# A helical minibinder against RCG57838

The starting design is an 85-residue minibinder that lays its second and third helices, and the loop between them, across a mostly helical face of RCG57838 from Boreoeutheria.

Target sequence, possibly one domain of the protein: MNHMQSLRFEHKLYAQVKQKMEEMQQHNMSWIEVQFLKKAVDVLCQCRATLMYTYVFAFYLKKNNQSIIFENNQADLENATEVLSGYLERDISQDSLQDIKQKVQDKYRYCESRRRVLLQHVHEGYEKDLWEYIED

Starting design: MSISREEYAEEVLEYLAEEVEENGNNEEVKAGFEFFLIHLRQFRKGKMSYRVFSKFVEIFLKFLEEAQAAEEEEEEEDEDEEEED

Backbone model:
Amino acid sequence: MNHMQSLRFEHKLYAQVKQKMEEMQQHNMSWIEVQFLKKAVDVLCQCRATLMYTYVFAFYLKKNNQSIIFENNQADLENATEVLSGYLERDISQDSLQDIKQKVQDKYRYCESRRRVLLQHVHEGYEKDLWEYIED
Amino acid sequence: MSISREEYAEEVLEYLAEEVEENGNNEEVKAGFEFFLIHLRQFRKGKMSYRVFSKFVEIFLKFLEEAQAAEEEEEEEDEDEEEED
Repeated sequence: MNHMQSLRFEHKLYAQVKQKMEEMQQHNMSWIEVQFLKKAVDVLCQCRATLMYTYVFAFYLKKNNQSIIFENNQADLENATEVLSGYLERDISQDSLQDIKQKVQDKYRYCESRRRVLLQHVHEGYEKDLWEYIED
Repeated sequence: MSISREEYAEEVLEYLAEEVEENGNNEEVKAGFEFFLIHLRQFRKGKMSYRVFSKFVEIFLKFLEEAQAAEEEEEEEDEDEEEED
């Protein structure tokens, strides 16, 4: 459910961001300067898709220390993506541009970093045989 | 169920790789395929049951269907927007 809604939301979000970029250019912002919004949407979509697949992965695991740590990291990334999405939905004025740009860039860099942490944890858990599957 | 683990893995990989290429630069599709490849590797090593691996495949396929459906909706919205200008 959440992922399928995210797919439709992604297409609308790209359209909304394109409109915001055009509005900012009408207020003397360069095309290069507004590209951070497109990057932010790309990262948001990557992170939401990754989270969806990690929820499927985690569903089949027995609960142990590793799965608890993993779930905490999932929640952290999920919260970060909600914050990033909120930044992208806010109106941007020239008075707040530098502030919102910094917030957006910091947040999507955090999201990228935490996404890599999740994937690395999946990989390392397999290499160290730390994941236990629920029996069929 | 009668096919070998490697035959199943190869058939699934070939099918999904083609479907991913047909979805262009969709970032969510790319992320899903990256995650699938991690698990394909574990399935080939025998560290994952057919049932669990097949669930990952099934969910990724449903995701691809929704990506195509969302693309069709976007095309319809673009047509409607022309009338409003």

On binder helix 2, Phe35 sits among target Tyr53, Thr54, Phe57 and Leu119, Glu34 pairs with target Arg115 and Arg116, and His39 hydrogen-bonds to target Tyr126. The binder's loop also meets that tyrosine, while helix 3 runs from target Tyr133 past Val56 to Met4 and His11.

All structures and binding outcomes here come from computation, and none has been measured. Each design is compared with the parent sequence, the best so far. Swaps are always in the binder, and target residues are marked as such.

## The end of helix 3

With Ala70→Trp + Glu73→Asp, predicted binding is essentially unchanged, and the parent sequence stays. Ala70 only grazes target Leu7 and His11, whereas tryptophan rests against both and against target Arg8. Position 73 has no lasting contact either way. The extra bulk at this edge brings no evident benefit.

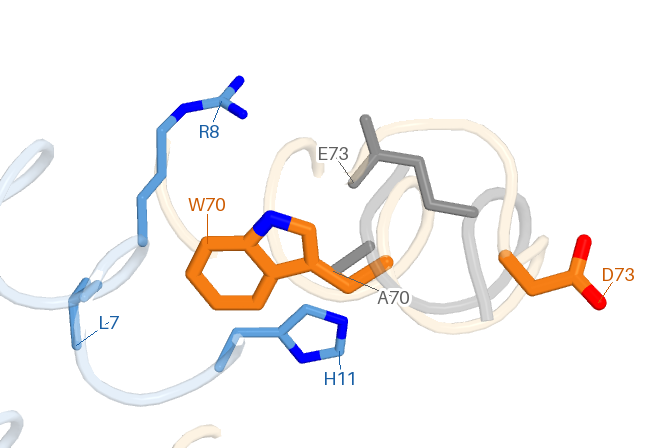
Ala70→Trp + Glu73→Asp near target Leu7, Arg8 and His11, with old side chains gray, new ones orange and target residues blue. These views use one predicted model apiece and draw its polar contacts as dashes; some don't hold up in repeat predictions, and the text doesn't count them.

## Helix 2 and the central face

Gln42→His + Phe56→Leu gives a large predicted gain and becomes the parent sequence. Gln42 touches only target Tyr126, while histidine also reaches target Glu127 and hydrogen-bonds to target His123, which Ile38 now meets too. Leu56 keeps target Val56 but gives up Phe57. The new hydrogen bond is a plausible cause, though this design cannot separate the two swaps.

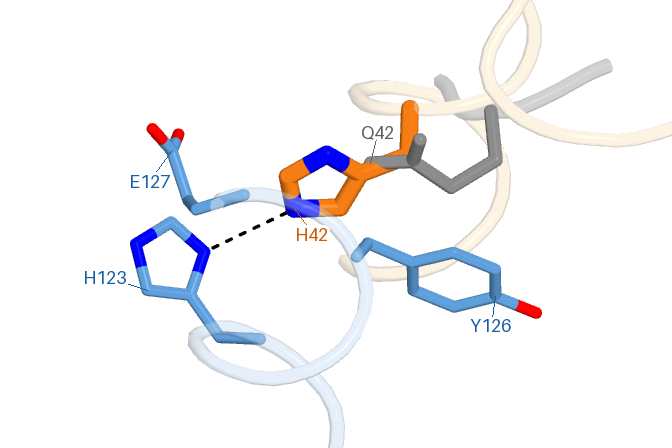
Gln42→His beside target His123, Tyr126 and Glu127.

The Ser4→Ala + Ala31→Thr design is less likely to bind, by the model, and is dropped. Position 4 stays off the interface. Residue 31 moves from target Gln46 to Thr50, Glu27 and Glu28 lose touch with target Asp42 and Cys45 respectively, and contacts appear at target Val122 and Tyr133. The branched threonine may shift how helix 2 sits.

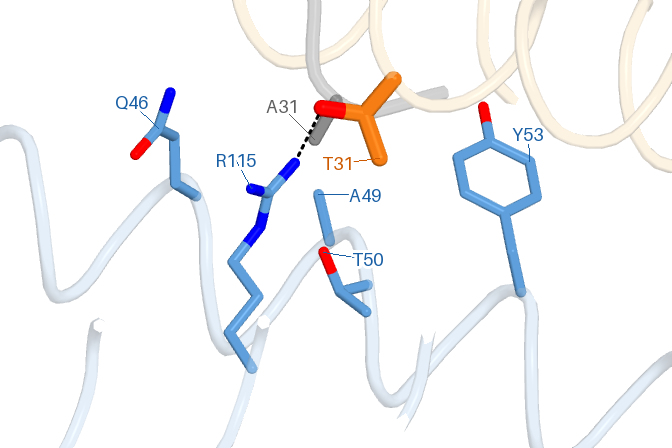
Ala31→Thr with target Gln46, Ala49 and Thr50.

Glu34→Arg brings a large predicted loss and is not kept. Glutamate forms a salt bridge with target Arg115 and lies against Leu119. The arginine design cannot be placed reliably, so its contacts are unknown, but replacing a charge pair with two positive groups is a likely cause.

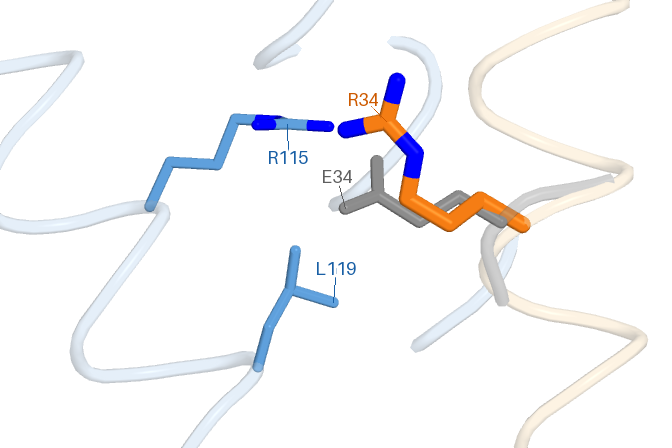
Glu34→Arg beside target Arg115 and Leu119.

Predicted binding is also sharply reduced by Phe35→Glu, which is discarded. The ring contacts target Tyr53, Thr54, Phe57 and Leu119, while glutamate yields no dependable bound structure. This largely nonpolar patch probably cannot compensate a charge for the water it sheds on burial.

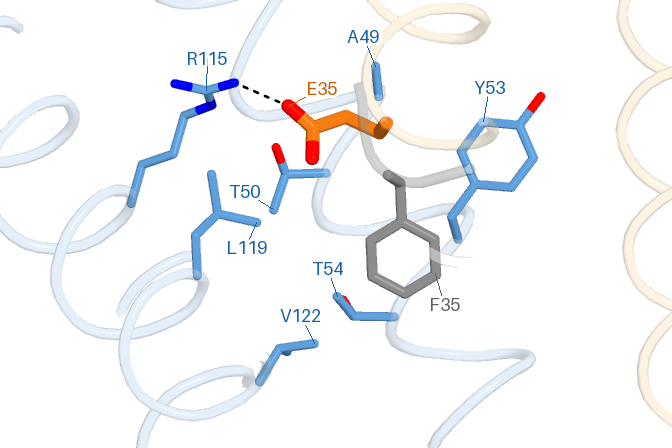
Phe35→Glu among target Tyr53, Thr54 and Leu119.

## The connecting loop

Met48→Leu improves predicted binding and joins the parent sequence. Methionine touches target Tyr126, and leucine reaches both Tyr126 and Tyr133, although Arg51 loses a salt bridge to target Glu135. A less flexible hydrophobic side chain may settle more readily against this aromatic surface.

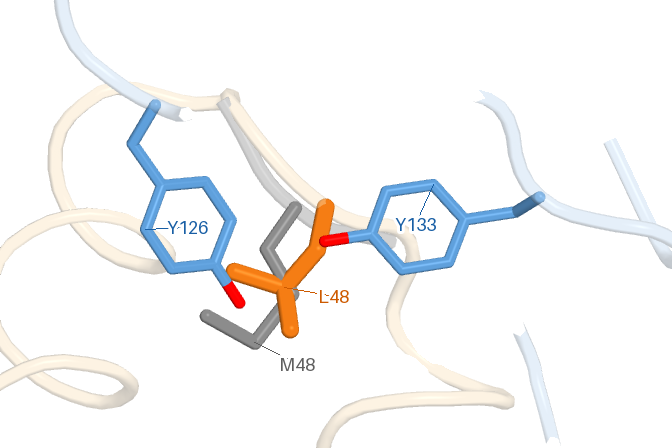
Met48→Leu with target Tyr126 and Tyr133.

## Along the target's first helix

Glu28→Asn + Glu66→Ala is a predicted loss and is set aside. Glu28 hydrogen-bonds to target Ser6 but lies near the like-charged target Glu10. Asparagine bonds to that glutamate instead, and trades target Cys45 for Leu7. Ala66 only brushes target Met4, where glutamate made firmer contact. The lost contacts may outweigh the relief from repulsion.

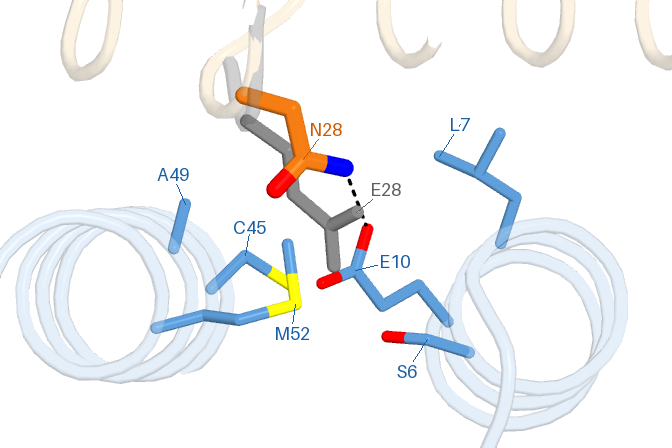
Glu28→Asn near target Ser6, Leu7, Glu10 and Ala49.

Lys47→Leu + Phe63→Val reduces predicted binding, so the parent sequence stands. Leu47 still meets target Tyr126 but cannot replace lysine's salt bridge to target Asp129. Phe63 spans target His3, Met52 and Tyr53, of which the shorter valine retains only Tyr53. Either loss could explain the result.

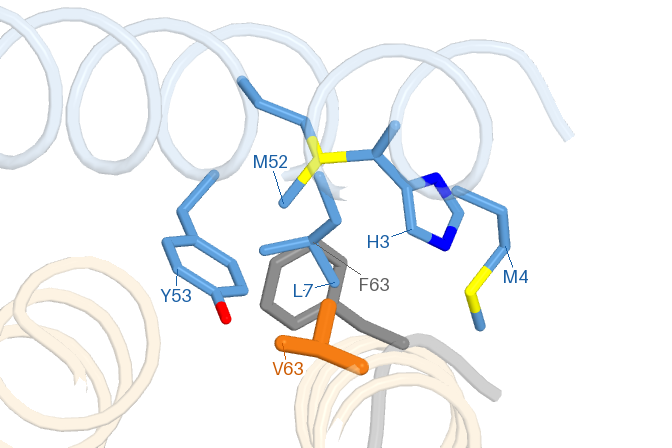
Phe63→Val with target His3, Met52 and Tyr53.

Phe63→Ile + Glu74→Leu leaves predicted binding about level and is not adopted. Isoleucine holds target Met52 and Tyr53 and exchanges His3 for Met4. Leu74 replaces a hydrogen bond to target His11 with nonpolar contact. Position 63 may therefore manage without an aromatic ring if its side chain reaches far enough.

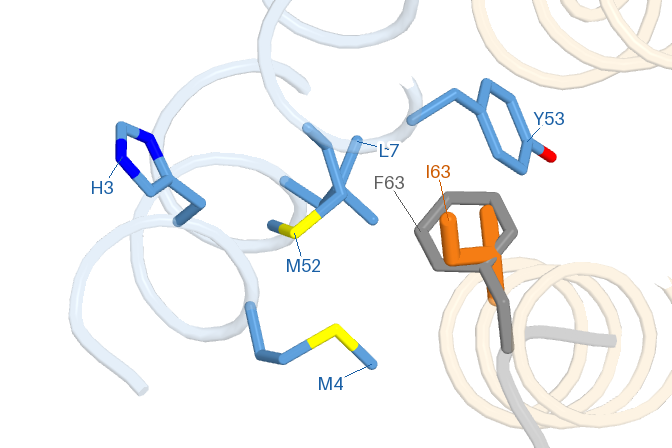
Phe63→Ile with target Met4, Met52 and Tyr53.

## Around target Tyr126 and Tyr133

His39→Val + Glu74→Leu makes the design far less likely to bind, by the model, and is rejected. His39 lies against target Phe57 and Tyr126 and hydrogen-bonds to the latter, which valine scarcely reaches. Lys55 also loses target Tyr60. Leu74 meets target His11 as it did in the previous design, so suspicion falls mainly on position 39.

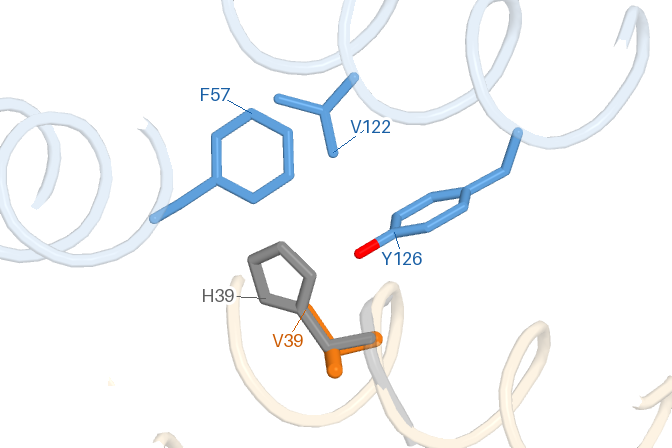
His39→Val near target Phe57, Val122 and Tyr126.

Another large predicted loss follows from Glu28→Asn + His39→Val, and neither swap is kept. Asn28 again hydrogen-bonds to target Glu10 in place of Ser6, while Val39 has no stable contact. Both Val39 designs suggest that this site needs histidine's reach or its hydrogen bond, though neither tests the swap alone.

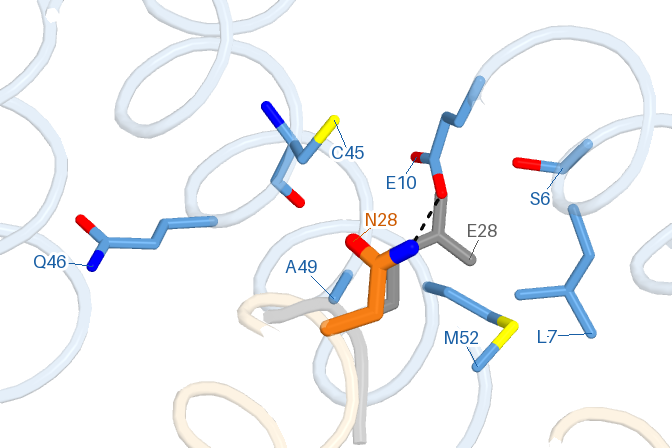
Glu28→Asn with target Glu10, Cys45 and Ala49.

Val52→Gln + Glu74→Leu is a predicted gain, and both swaps enter the parent sequence. Valine touches target Tyr60 and Tyr133, glutamine only Tyr133. Leu74 again rests on target His11 without the hydrogen bond, and Glu27 loses its bond to target Gln46. These contacts do not explain the gain, and neither swap is isolated.

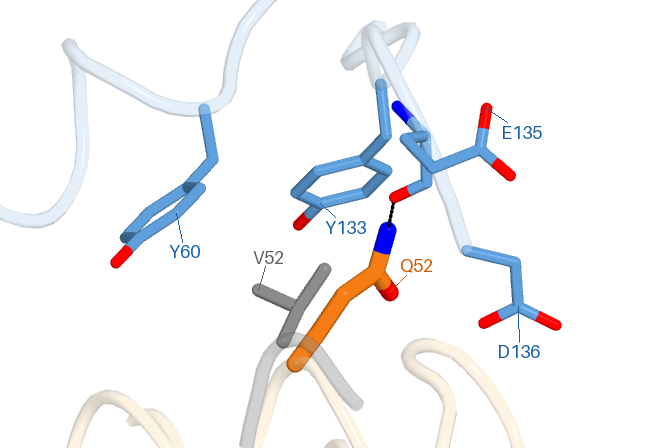
Val52→Gln near target Tyr60, Tyr133, Glu135 and Asp136.

## Near target Thr50 and Met4

Predicted binding is reduced by Ala31→Thr + Ala69→Glu, which is left behind. Residue 31 leaves target Gln46 for Ala49 and Thr50, and Glu69 loses alanine's contact with target Met4. Further away, Ile38 parts from target His123, and Leu56 from target Phe57, a contact present in the current parent sequence. Threonine may again be disturbing the fit.

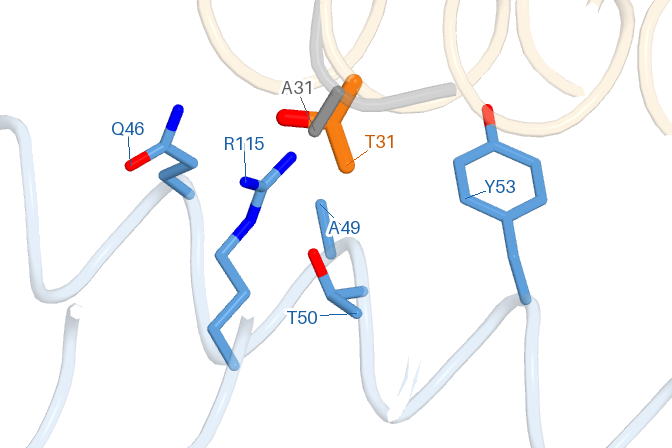
Ala31→Thr beside target Gln46, Ala49 and Thr50.

Ala70→Gly makes little difference to predicted binding, and alanine stays. Its methyl group meets target Met4 and Leu7, whereas glycine merely skims target His11. Together with the tryptophan design, this suggests that size matters little here.

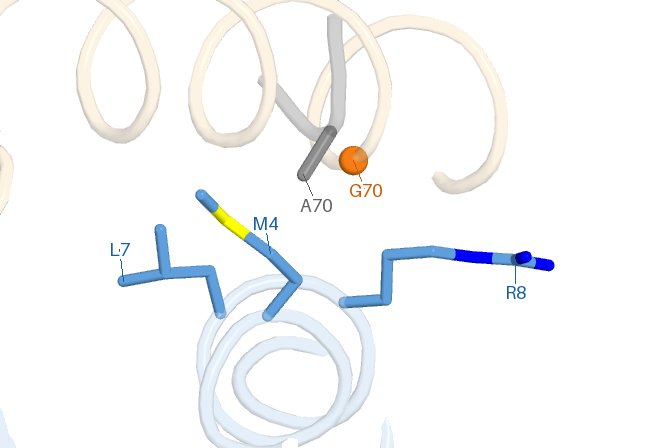
Ala70→Gly near target Met4, Leu7 and Arg8.

The Glu66→Arg + Asp85→His design is about as likely to bind as the parent sequence, by the model, and does not replace it. Arg66 gives up glutamate's contacts with target His3 and Met4, and Phe63 also loses target His3. Position 85 engages nothing in either form. These edge contacts appear dispensable.

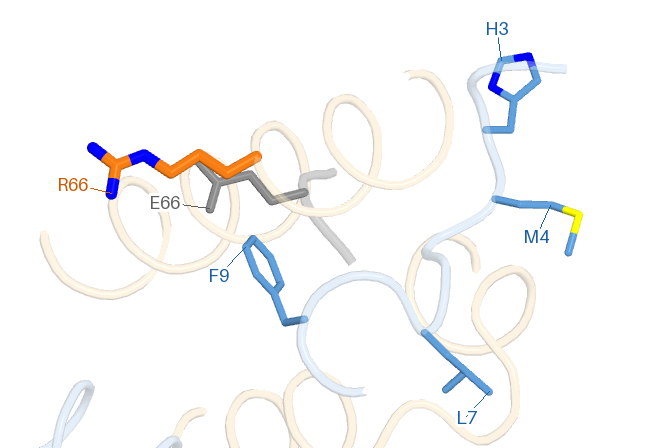
Glu66→Arg with target His3, Met4 and Leu7.

Ala31→Thr + Leu48→Met produces a large predicted loss and is dropped. Residue 31 again shifts from target Gln46 to Ala49 and Thr50, while either side chain at 48 touches target Tyr126. Helix 3 loses contacts with target Phe57, His3 and Leu7, though Arg51 gains a salt bridge to target Asp136. Undoing the favorable Leu48 probably adds to a cost from threonine.

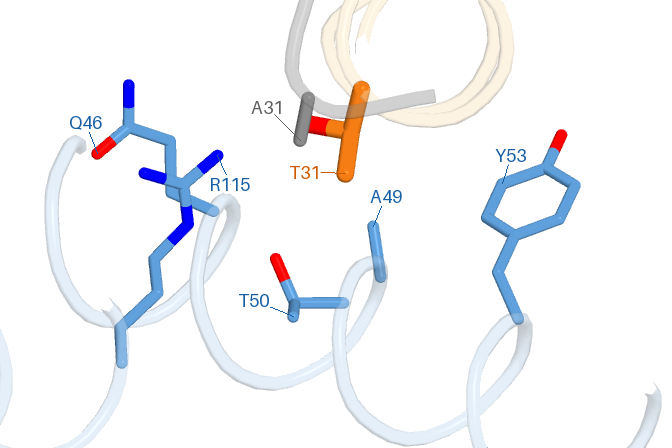
Ala31→Thr among target Gln46, Ala49, Thr50 and Tyr53.

## The loop and its flanking helices

With Lys47→Val + Phe60→Leu, predicted binding is greatly reduced, and the parent sequence is retained. Val47 keeps target Tyr126 but loses the salt bridge to Asp129. Leu60 still meets target Tyr53, now without an aromatic ring, and Leu56 and Ala70 lose target Phe57 and Leu7 respectively. Both designs lacking Lys47 fare worse, but each also shrinks a phenylalanine, so the cause remains open.

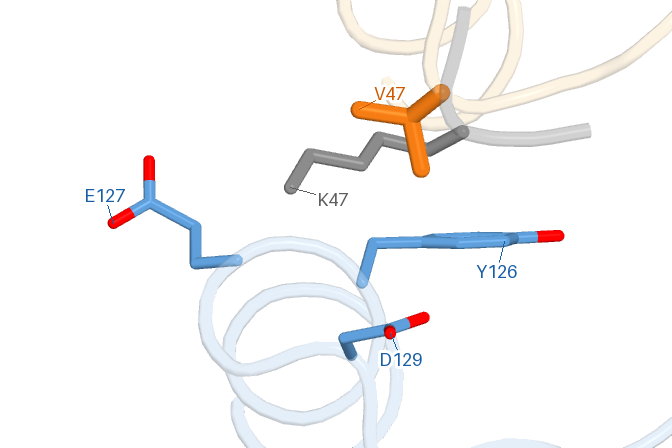
Lys47→Val beside target Tyr126, Glu127 and Asp129.

His42→Gln + Leu48→Met, which restores two starting residues, is a large predicted loss and is not carried forward. Both positions still touch target Tyr126, but Gln42 loses target Glu127 and the hydrogen bond to His123. Ile38 and Leu56 also separate from target His123 and Phe57 respectively. Since position 48 alone had a more moderate effect earlier, His42 probably contributes in its own right.

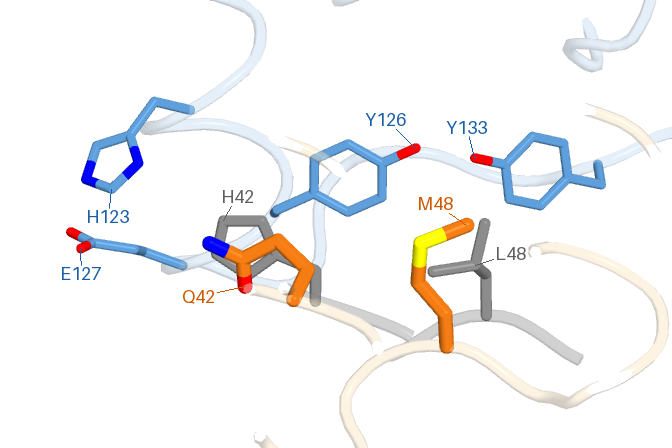
His42→Gln + Leu48→Met with target His123, Tyr126, Glu127 and Tyr133.

## The whole interface

The best design carries Gln42→His + Met48→Leu + Val52→Gln + Phe56→Leu + Glu74→Leu. By the model, it is far more likely to bind than the starting design, and its interface is predicted with confidence.

Final sequence: MSISREEYAEEVLEYLAEEVEENGNNEEVKAGFEFFLIHLRHFRKGKLSYRQFSKLVEIFLKFLEEAQAAEEELEEEDEDEEEED

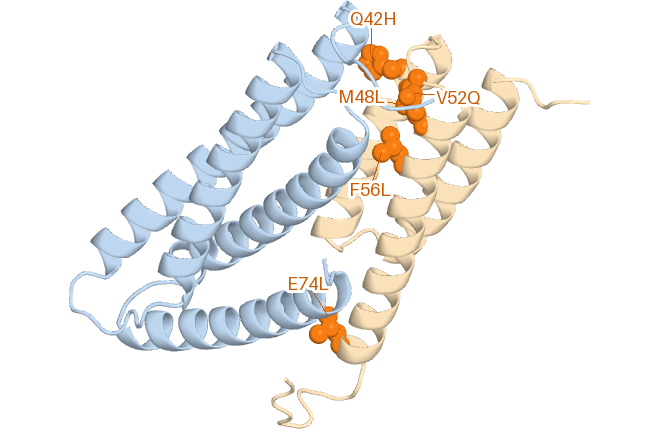
The final complex, with the target pale blue, the binder pale orange and side chains that differ from the start as orange spheres.

The predictions favor an interface carried by binder helix 2 and the following loop. They point to an acid at 34 facing target Arg115, a large hydrophobic residue at 35 by target Tyr53 and Leu119, and leucine at 48 against target Tyr126. Paired swaps also support histidines at 39 and 42, hydrogen-bonding to target Tyr126 and His123, and a small alanine at 31. With less certainty, they favor keeping Lys47 opposite target Asp129, Phe60, and a sizeable hydrophobic residue at 63.

The predictions argue against arginine at 34, glutamate at 35, valine at 39 and threonine at 31. Position 70 tolerates anything tried from glycine to tryptophan, so added bulk there is not expected to improve binding.